Shaping a minibinder against nitrogen regulatory protein P-II

A glutamate near the start of a helix stands out on our target, nitrogen regulatory protein P-II from Bacteroidota. It offers the starting binder a backbone hydrogen bond, a negative charge and a surface to lean against. Every structure here is a computer model, and every effect on binding is judged from such models without being measured.

The target sequence is: MKLLIVTAIAECRNVVGVVFERRGIRKYSIVPISGVSLEETRQLTDNWFGGPSGVDRFESVMLFCFTEEGIADAVLSELEHFNQEEKPDFPVRGLVLPVERSI

The starting minibinder, 84 residues long, is: MSKIERLLAAIVADYPDDPEVRELARLYAEFERQRPGGASPALIAETRALAQRVRRRFDANPGDPRGEFKVGRAVRHIGYALRQ

Here is the predicted structure of the unmutated complex.
């Protein structure tokens, strides 16, 4: 069993949810979070909209579920494809962790 | 045409029967015309309020995740532009 965690900027929430559901994930959690960036990305990317102090806070979400490795890998591959094709201002990020023990 | 105006034009093309998307594009274009001399506070407030309402409506529609993404991105950029 794996823990799949995905973080995304708020406008990608339903995209990620649809990917989870399409891959057969029937139960998952959504947590509102704040993204923080300390990098000055304005010089490296067009249209970066940082805050006045150089610290940017973004309305973001974390989605997570417990699933099988094959499903988790398929979700990560599809989200990587979304990043490549739609190029959101902040890429969707995902990771897969082994679950050592659970109840 | 600014990047935001291009984003809004694409959304208008995708949702031709949505009057609020069309009105948002109109208000933002007026903001851009006023920007060099200082856009009126009333226009800024109206544009921000409509942008937030449109974003909320698209966010609430799970059947159109691409609309949520496109509208949410445009509205985020508008919010930054309106802060000046």
């Amino acid at each position: 069993m794996k823990l799949l965690i995905v973080t995304a900027i708020a406008e990608c929430r339903n995209v990620v949810g649809v990917v989870f559901e399409r891959r057969g994930i029937r139960k998952y959690s959504i947590v509102p979070i704040s993204g923080v960036s300390l990098e000055e990305t304005r010089q490296l990317t067009d249209n970066w909209f940082g805050g006045p102090s150089g610290v940017d806070r973004f309305e973001s979400v974390m989605l997570f579920c417990f699933t099988e490795e094959g499903i988790a890998d398929a979700v990560l591959s599809e989200l990587e494809h979304f990043n490549q094709e739609e190029k959101p201002d902040f890429p969707v990020r995902g990771l897969v962790l082994p679950v050592e023990r659970s109840i | 045409m600014s990047k935001i105006e291009r984003l809004l034009a694409a959304i208008v093309a995708d949702y031709p029967d949505d009057p609020e998307v069309r009105e948002l594009a109109r208000l933002y274009a007026e903001f851009e015309r006023q920007r060099p001399g200082g856009a009126s506070p009333a226009l800024i407030a109206e544009t921000r309020a409509l942008a937030q309402r449109v974003r909320r409506r698209f966010d609430a529609n799970p059947g159109d995740p691409r609309g949520e993404f496109k509208v949410g991105r445009a509205v985020r950029h508008i919010g930054y532009a309106l802060r000046q």

That glutamate is the target's E11, and the binder approaches it with its fourth helix. Each candidate makes one or two substitutions in the template, meaning the best binder so far.

We begin with E68I and Y80R together. Binder E68 forms a salt bridge with target R13 and hydrogen bonds with target N14, while binder Y80 rests against target F49. In what direction, if any, would the pair move predicted binding?

Result: Sharply downward. The binder can no longer be placed reliably, so the template stands. Losing the polar bonds, the aromatic contact or both could be responsible, and we cannot separate the two substitutions.

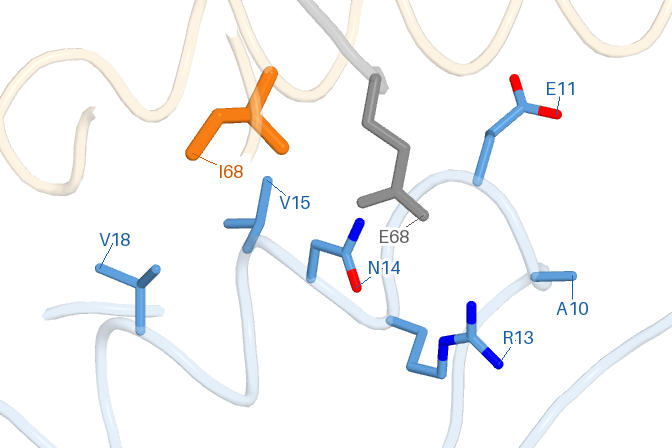
E68I beside target E11, R13 and N14, with the old side chain in gray, the new one in orange and target residues in blue. Dashes in these pictures mark polar contacts in a single prediction; the description keeps to bonds found in a majority of the models.

Binder P62, in the loop before the fourth helix, only grazes target N14 and V18. Is the P62R variant predicted to be a stronger binder?

Result: Yes, much stronger, and it becomes the template. The arginine forms a salt bridge with target E21. Its long, positive side chain reaches a partner that proline cannot use, which probably outweighs a lost contact between binder H77 and target N47.

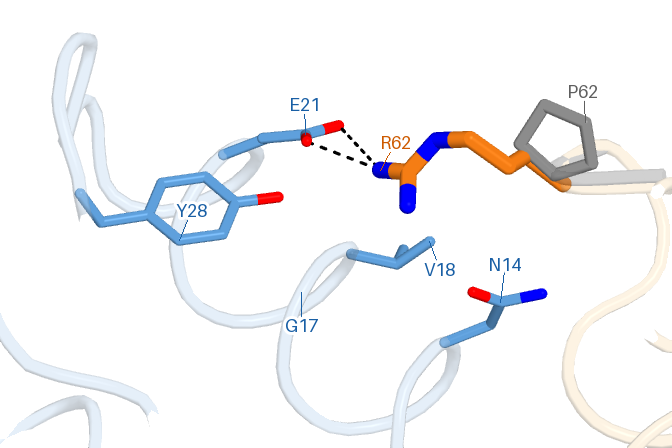
P62R with target N14, V18, E21 and Y28.

Binder Q34 sits on the second helix, with no lasting target contact. Would Q34R tighten or loosen the modelled grip?

Result: Neither, likely, and Q34 stays. This arginine finds no steady partner, which suggests that added positive charge needs a suitable position to help.

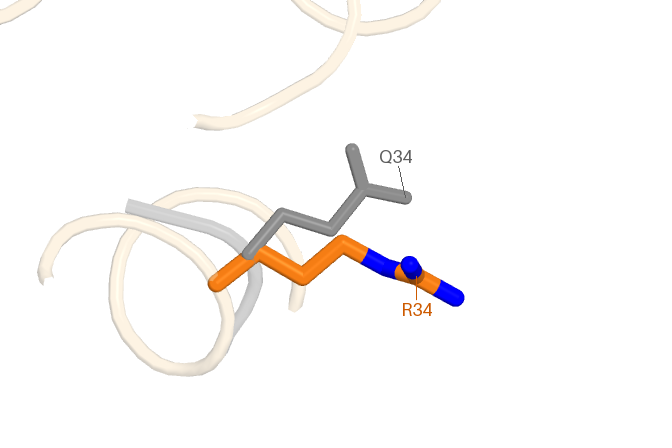
Q34R, with no target residue near enough to be drawn.

In the current template, binder E68 lies against target E11 and N14 and hydrogen bonds to the N14 backbone. Is predicted binding lower or higher after E68M?

Result: Higher, and M68 joins R62 in the template. Methionine gives up the hydrogen bond but lies along target E11, R13 and N14. The gain may come from this packing or from removing a negative charge beside E11.

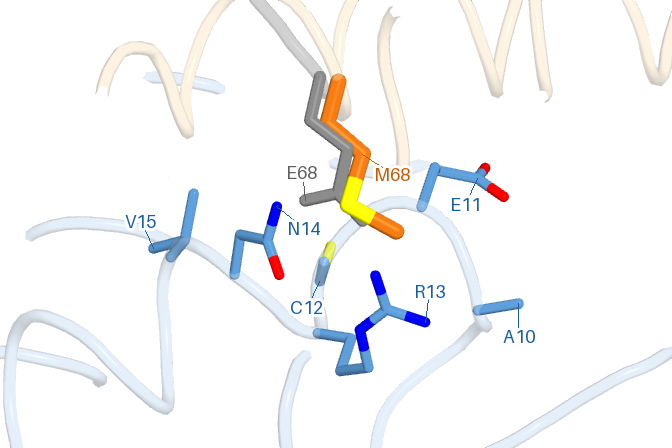
E68M among target E11, R13 and N14.

Now M68Q puts a polar amide in place of the methionine touching target E11, R13 and N14. In what direction, if any, would it move computed binding?

Result: No direction; it stays about put, and the template keeps M68. Glutamine touches target E11 and N14 and hydrogen bonds to N14. Since it resembles glutamate without the charge, yet matches methionine, charge removal looks like the better explanation for the earlier gain.

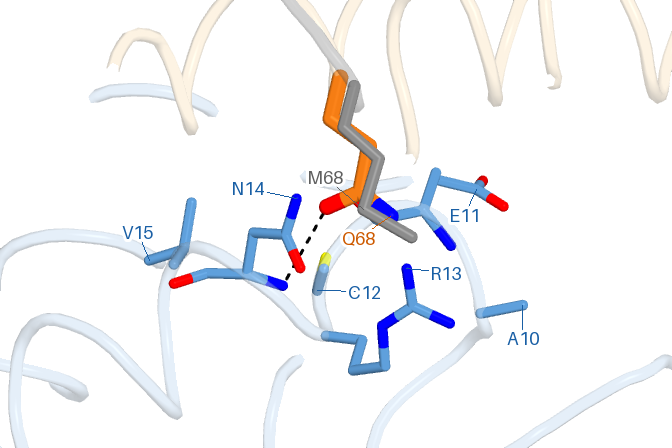
M68Q alongside target E11, R13 and N14.

Binder R73, on the fourth helix, leans against target E11 and D89. Is the R73F variant expected to bind more strongly?

Result: No, it is a far weaker binder in the model, and R73 stays. No dependable arrangement of the complex emerges. A rigid, nonpolar ring is probably a poor neighbour for acidic groups that a flexible, positive arginine complements.

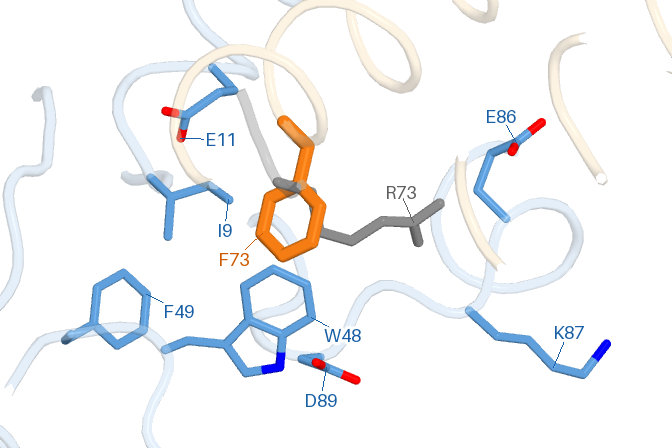
R73F with target E11, F49, E86 and D89.

R62A trims the binder's loop arginine, which pairs with target E21, to a methyl group. Would that tighten or loosen the predicted grip?

Result: Loosen it, so R62 remains. Alanine merely brushes target N14, the salt bridge is gone, and the backbone of binder D59 loses its hydrogen bond to N14. This suggests that P62R helps through what arginine supplies, beyond any effect of removing proline.

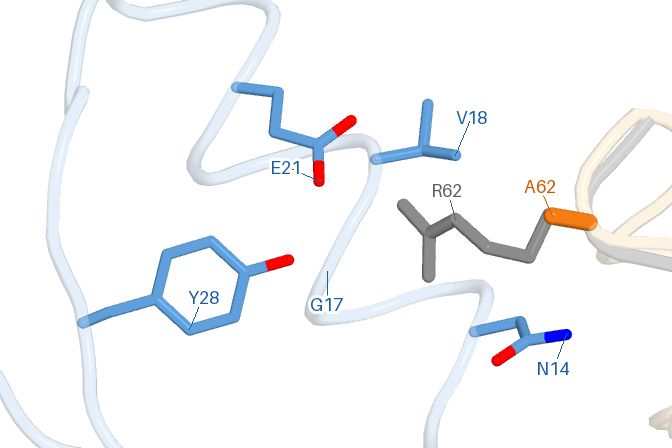
R62A with target N14, E21 and Y28.

Consider M68V, which puts a short, branched side chain where the binder's methionine meets target E11, R13 and N14. Is modelled binding lower or higher afterward?

Result: Lower, and the candidate is set aside. Valine touches only target N14, and the binder shifts on the target. Branching right next to the backbone suits helices poorly and may fit awkwardly here. The isoleucine tried earlier shares that shape, although its effect is entangled with Y80R.

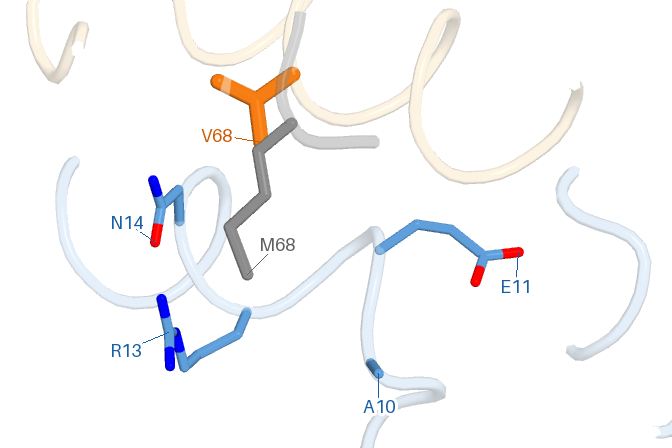
M68V near target A10, E11, R13 and N14.

Binder D59, on the third helix, uses its backbone to hydrogen bond with target R13 and N14. In what direction, if any, would D59H move predicted binding?

Result: Downward, so D59 stays. Histidine keeps the backbone bond to target N14, and both touches and hydrogen bonds to target R13. Binder R62 gains a hydrogen bond to target Y28, but binder M68 loses touch with R13. The bulkier ring may disturb the fit around R13, though the contacts alone do not explain the decline.

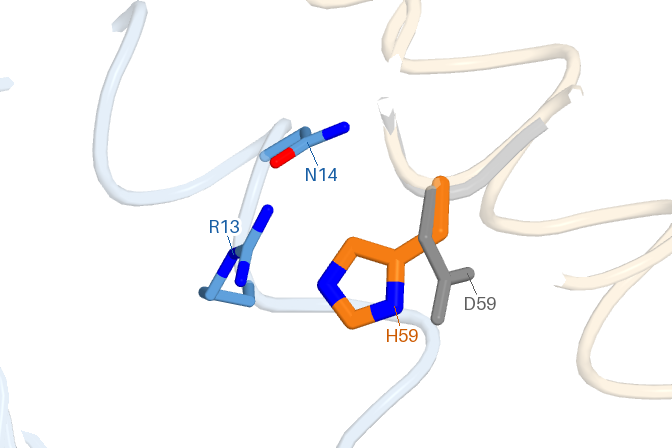
D59H beside target R13 and N14.

D59N changes the same aspartate, backbone-bonded to target R13 and N14, into a neutral residue of similar size. Is this variant a stronger binder in the model?

Result: No, it is predicted to bind about as well, and the template is unchanged. Asparagine preserves the backbone bonds. Taken with histidine, this suggests that size and shape matter more than charge at this position.

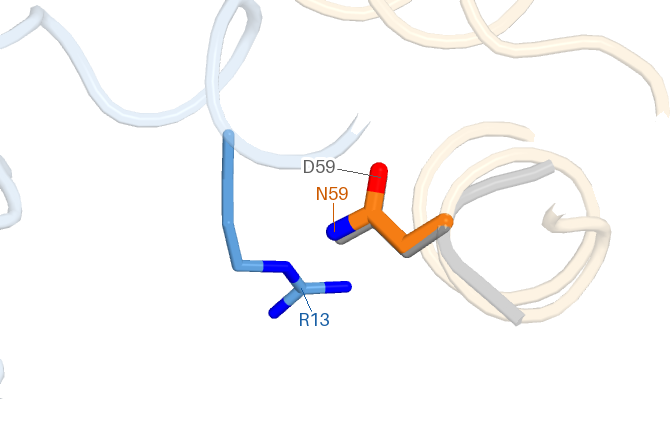
D59N next to target R13.

Binder R76, on the fourth helix, forms salt bridges with target E11 and D89 and presses against target I9. Would R76E tighten or loosen the computed grip?

Result: Loosen it greatly, and R76 is kept. The model finds no trustworthy placement for the binder. Reversing the charge presumably turns attraction to the target's acidic groups into repulsion.

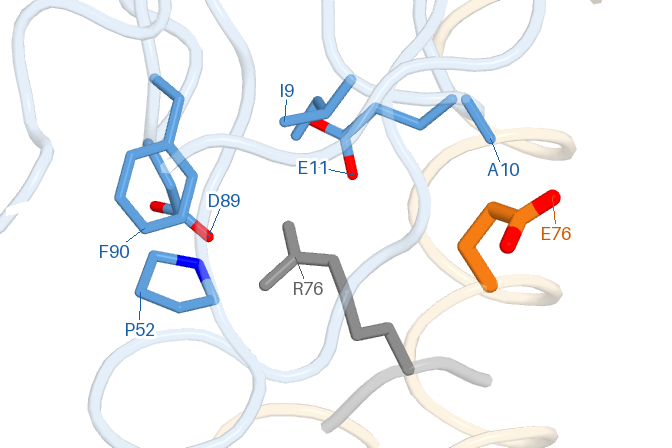
R76E with target I9, E11 and D89.

R76Y instead offers target I9, E11 and D89 an uncharged ring with a hydroxyl in place of that arginine. Is predicted binding lower or higher?

Result: Far lower, again with no reliable bound structure, and the template holds. Tyrosine can pack and hydrogen bond but cannot form salt bridges. Avoiding repulsion seems insufficient, and the position probably needs arginine's positive charge and reach.

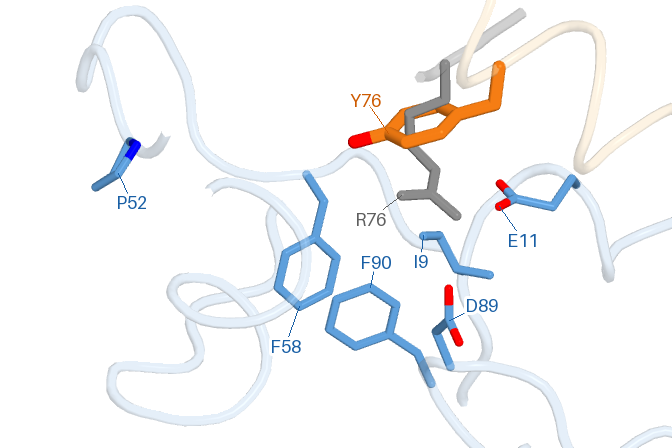
R76Y with target I9, E11, D89 and F90.

Binder F69, on the fourth helix, nestles among target E11, C12, F82, E86 and P88, and its backbone hydrogen bonds to that of E11. In what direction, if any, would F69L move modelled binding?

Result: Downward, so F69 remains. Leucine reaches only target E11 and F82, and the backbone bond disappears. Binder R66 loses contact with F82, while binder R73 trades its E11 contact for a salt bridge with target D89. Leucine is hydrophobic too, but apparently fills this hollow less well than the broad ring.

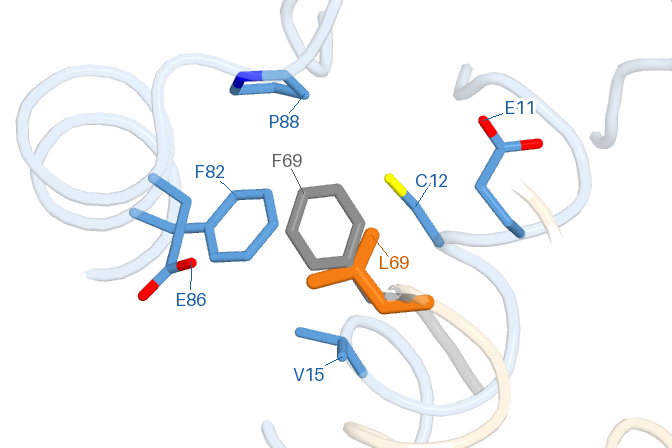
F69L among target E11, C12, F82, E86 and P88.

Binder G72, a helical turn further on, makes only glancing contact with target E11. Is the G72A variant predicted to be a stronger binder?

Result: No, much weaker, and glycine stays. The added methyl presses on target E11 and the binder shifts. Binder D59 and P65 lose contacts with target N14, and binder R66 loses its packing against target F82. Alanine usually favors a helix more than glycine does, but here the lack of a side chain probably lets the helix sit close.

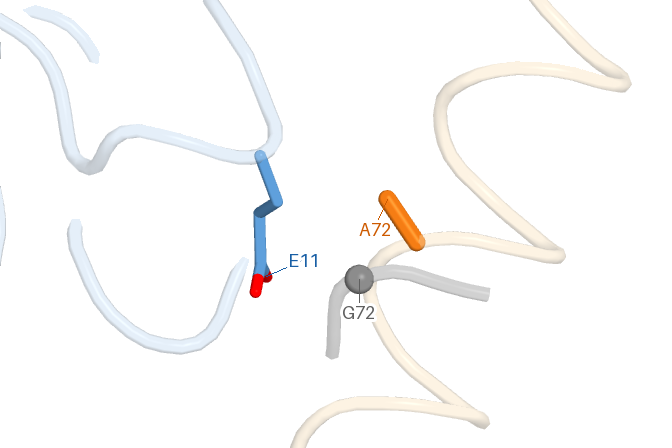
G72A facing target E11.

Binder Q84, at the end of the chain, has no persistent target contact in this template. Would Q84Y tighten or loosen the expected grip?

Result: Neither, likely, and Q84 is retained. Tyrosine gains no stable contact either, perhaps because the chain end is too mobile to hold the ring in place.

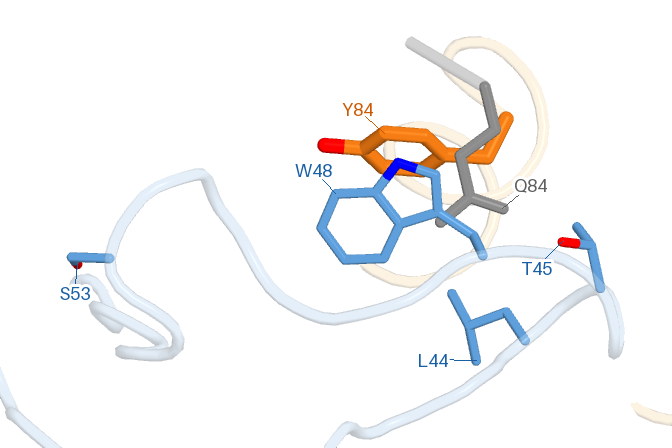
Q84Y with target L44, T45, W48 and S53.

Take I4T and M68S together. Binder I4, on the first helix, has no regular contact with the target, while M68 lies along target E11, R13 and N14. Is predicted binding lower or higher after the pair?

Result: Higher, and both enter the template. T4 makes no steady contact, S68 touches and hydrogen bonds to target N14, and binder R62 gains a hydrogen bond to target Y28. Serine fits the apparent preference at 68 for an uncharged side chain without branching near the backbone. However, T4 could act through the binder's fold, so neither substitution can take the credit alone.

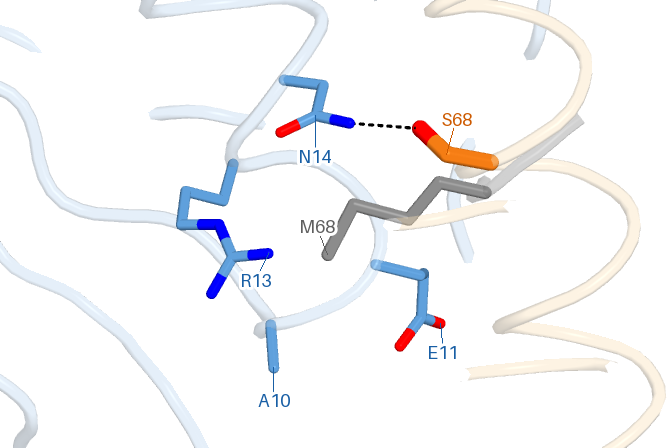
M68S beside target A10, E11, R13 and N14.

This candidate is the best overall. It differs from the start by I4T, P62R and E68S, has a confidently modelled interface, and is predicted to bind far better.

Its sequence is: MSKTERLLAAIVADYPDDPEVRELARLYAEFERQRPGGASPALIAETRALAQRVRRRFDANRGDPRGSFKVGRAVRHIGYALRQ

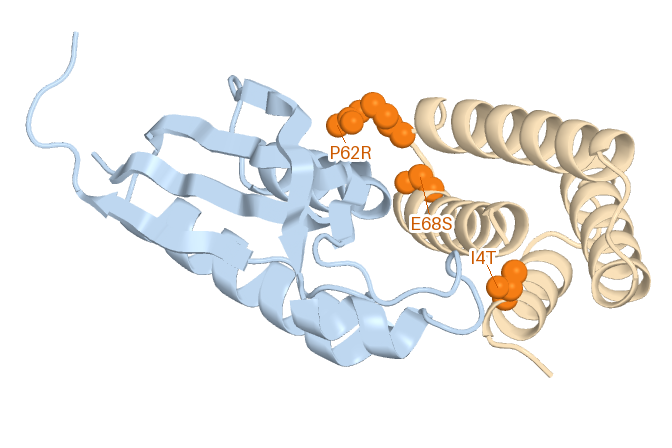
The whole final complex, with the target in pale blue, the binder in pale orange and side chains that differ from the start as orange spheres.

What, then, does this target want from a binder? The predictions favor a closely seated helix with positive side chains aimed at the target's acidic groups. Binder R73 and R76 face target E11 and D89, the ring of binder F69 fills the space by target C12, F82 and P88, and binder G72 leaves room for E11. From the loop, binder R62 reaches target E21 and Y28. The final model also pairs binder K3 with target D89, binder R55 with target E59, and binder R66 with target E85 and E86, though no candidate tests those positions.

Near target R13 and N14, the predictions favor a compact aspartate or asparagine at binder position 59 and a neutral residue at 68, whether methionine, glutamine or, alongside T4, serine. They disfavor branching near the backbone at 68, a smaller side chain at 69, even an added methyl at 72, and giving up the arginines at 62, 73 or 76.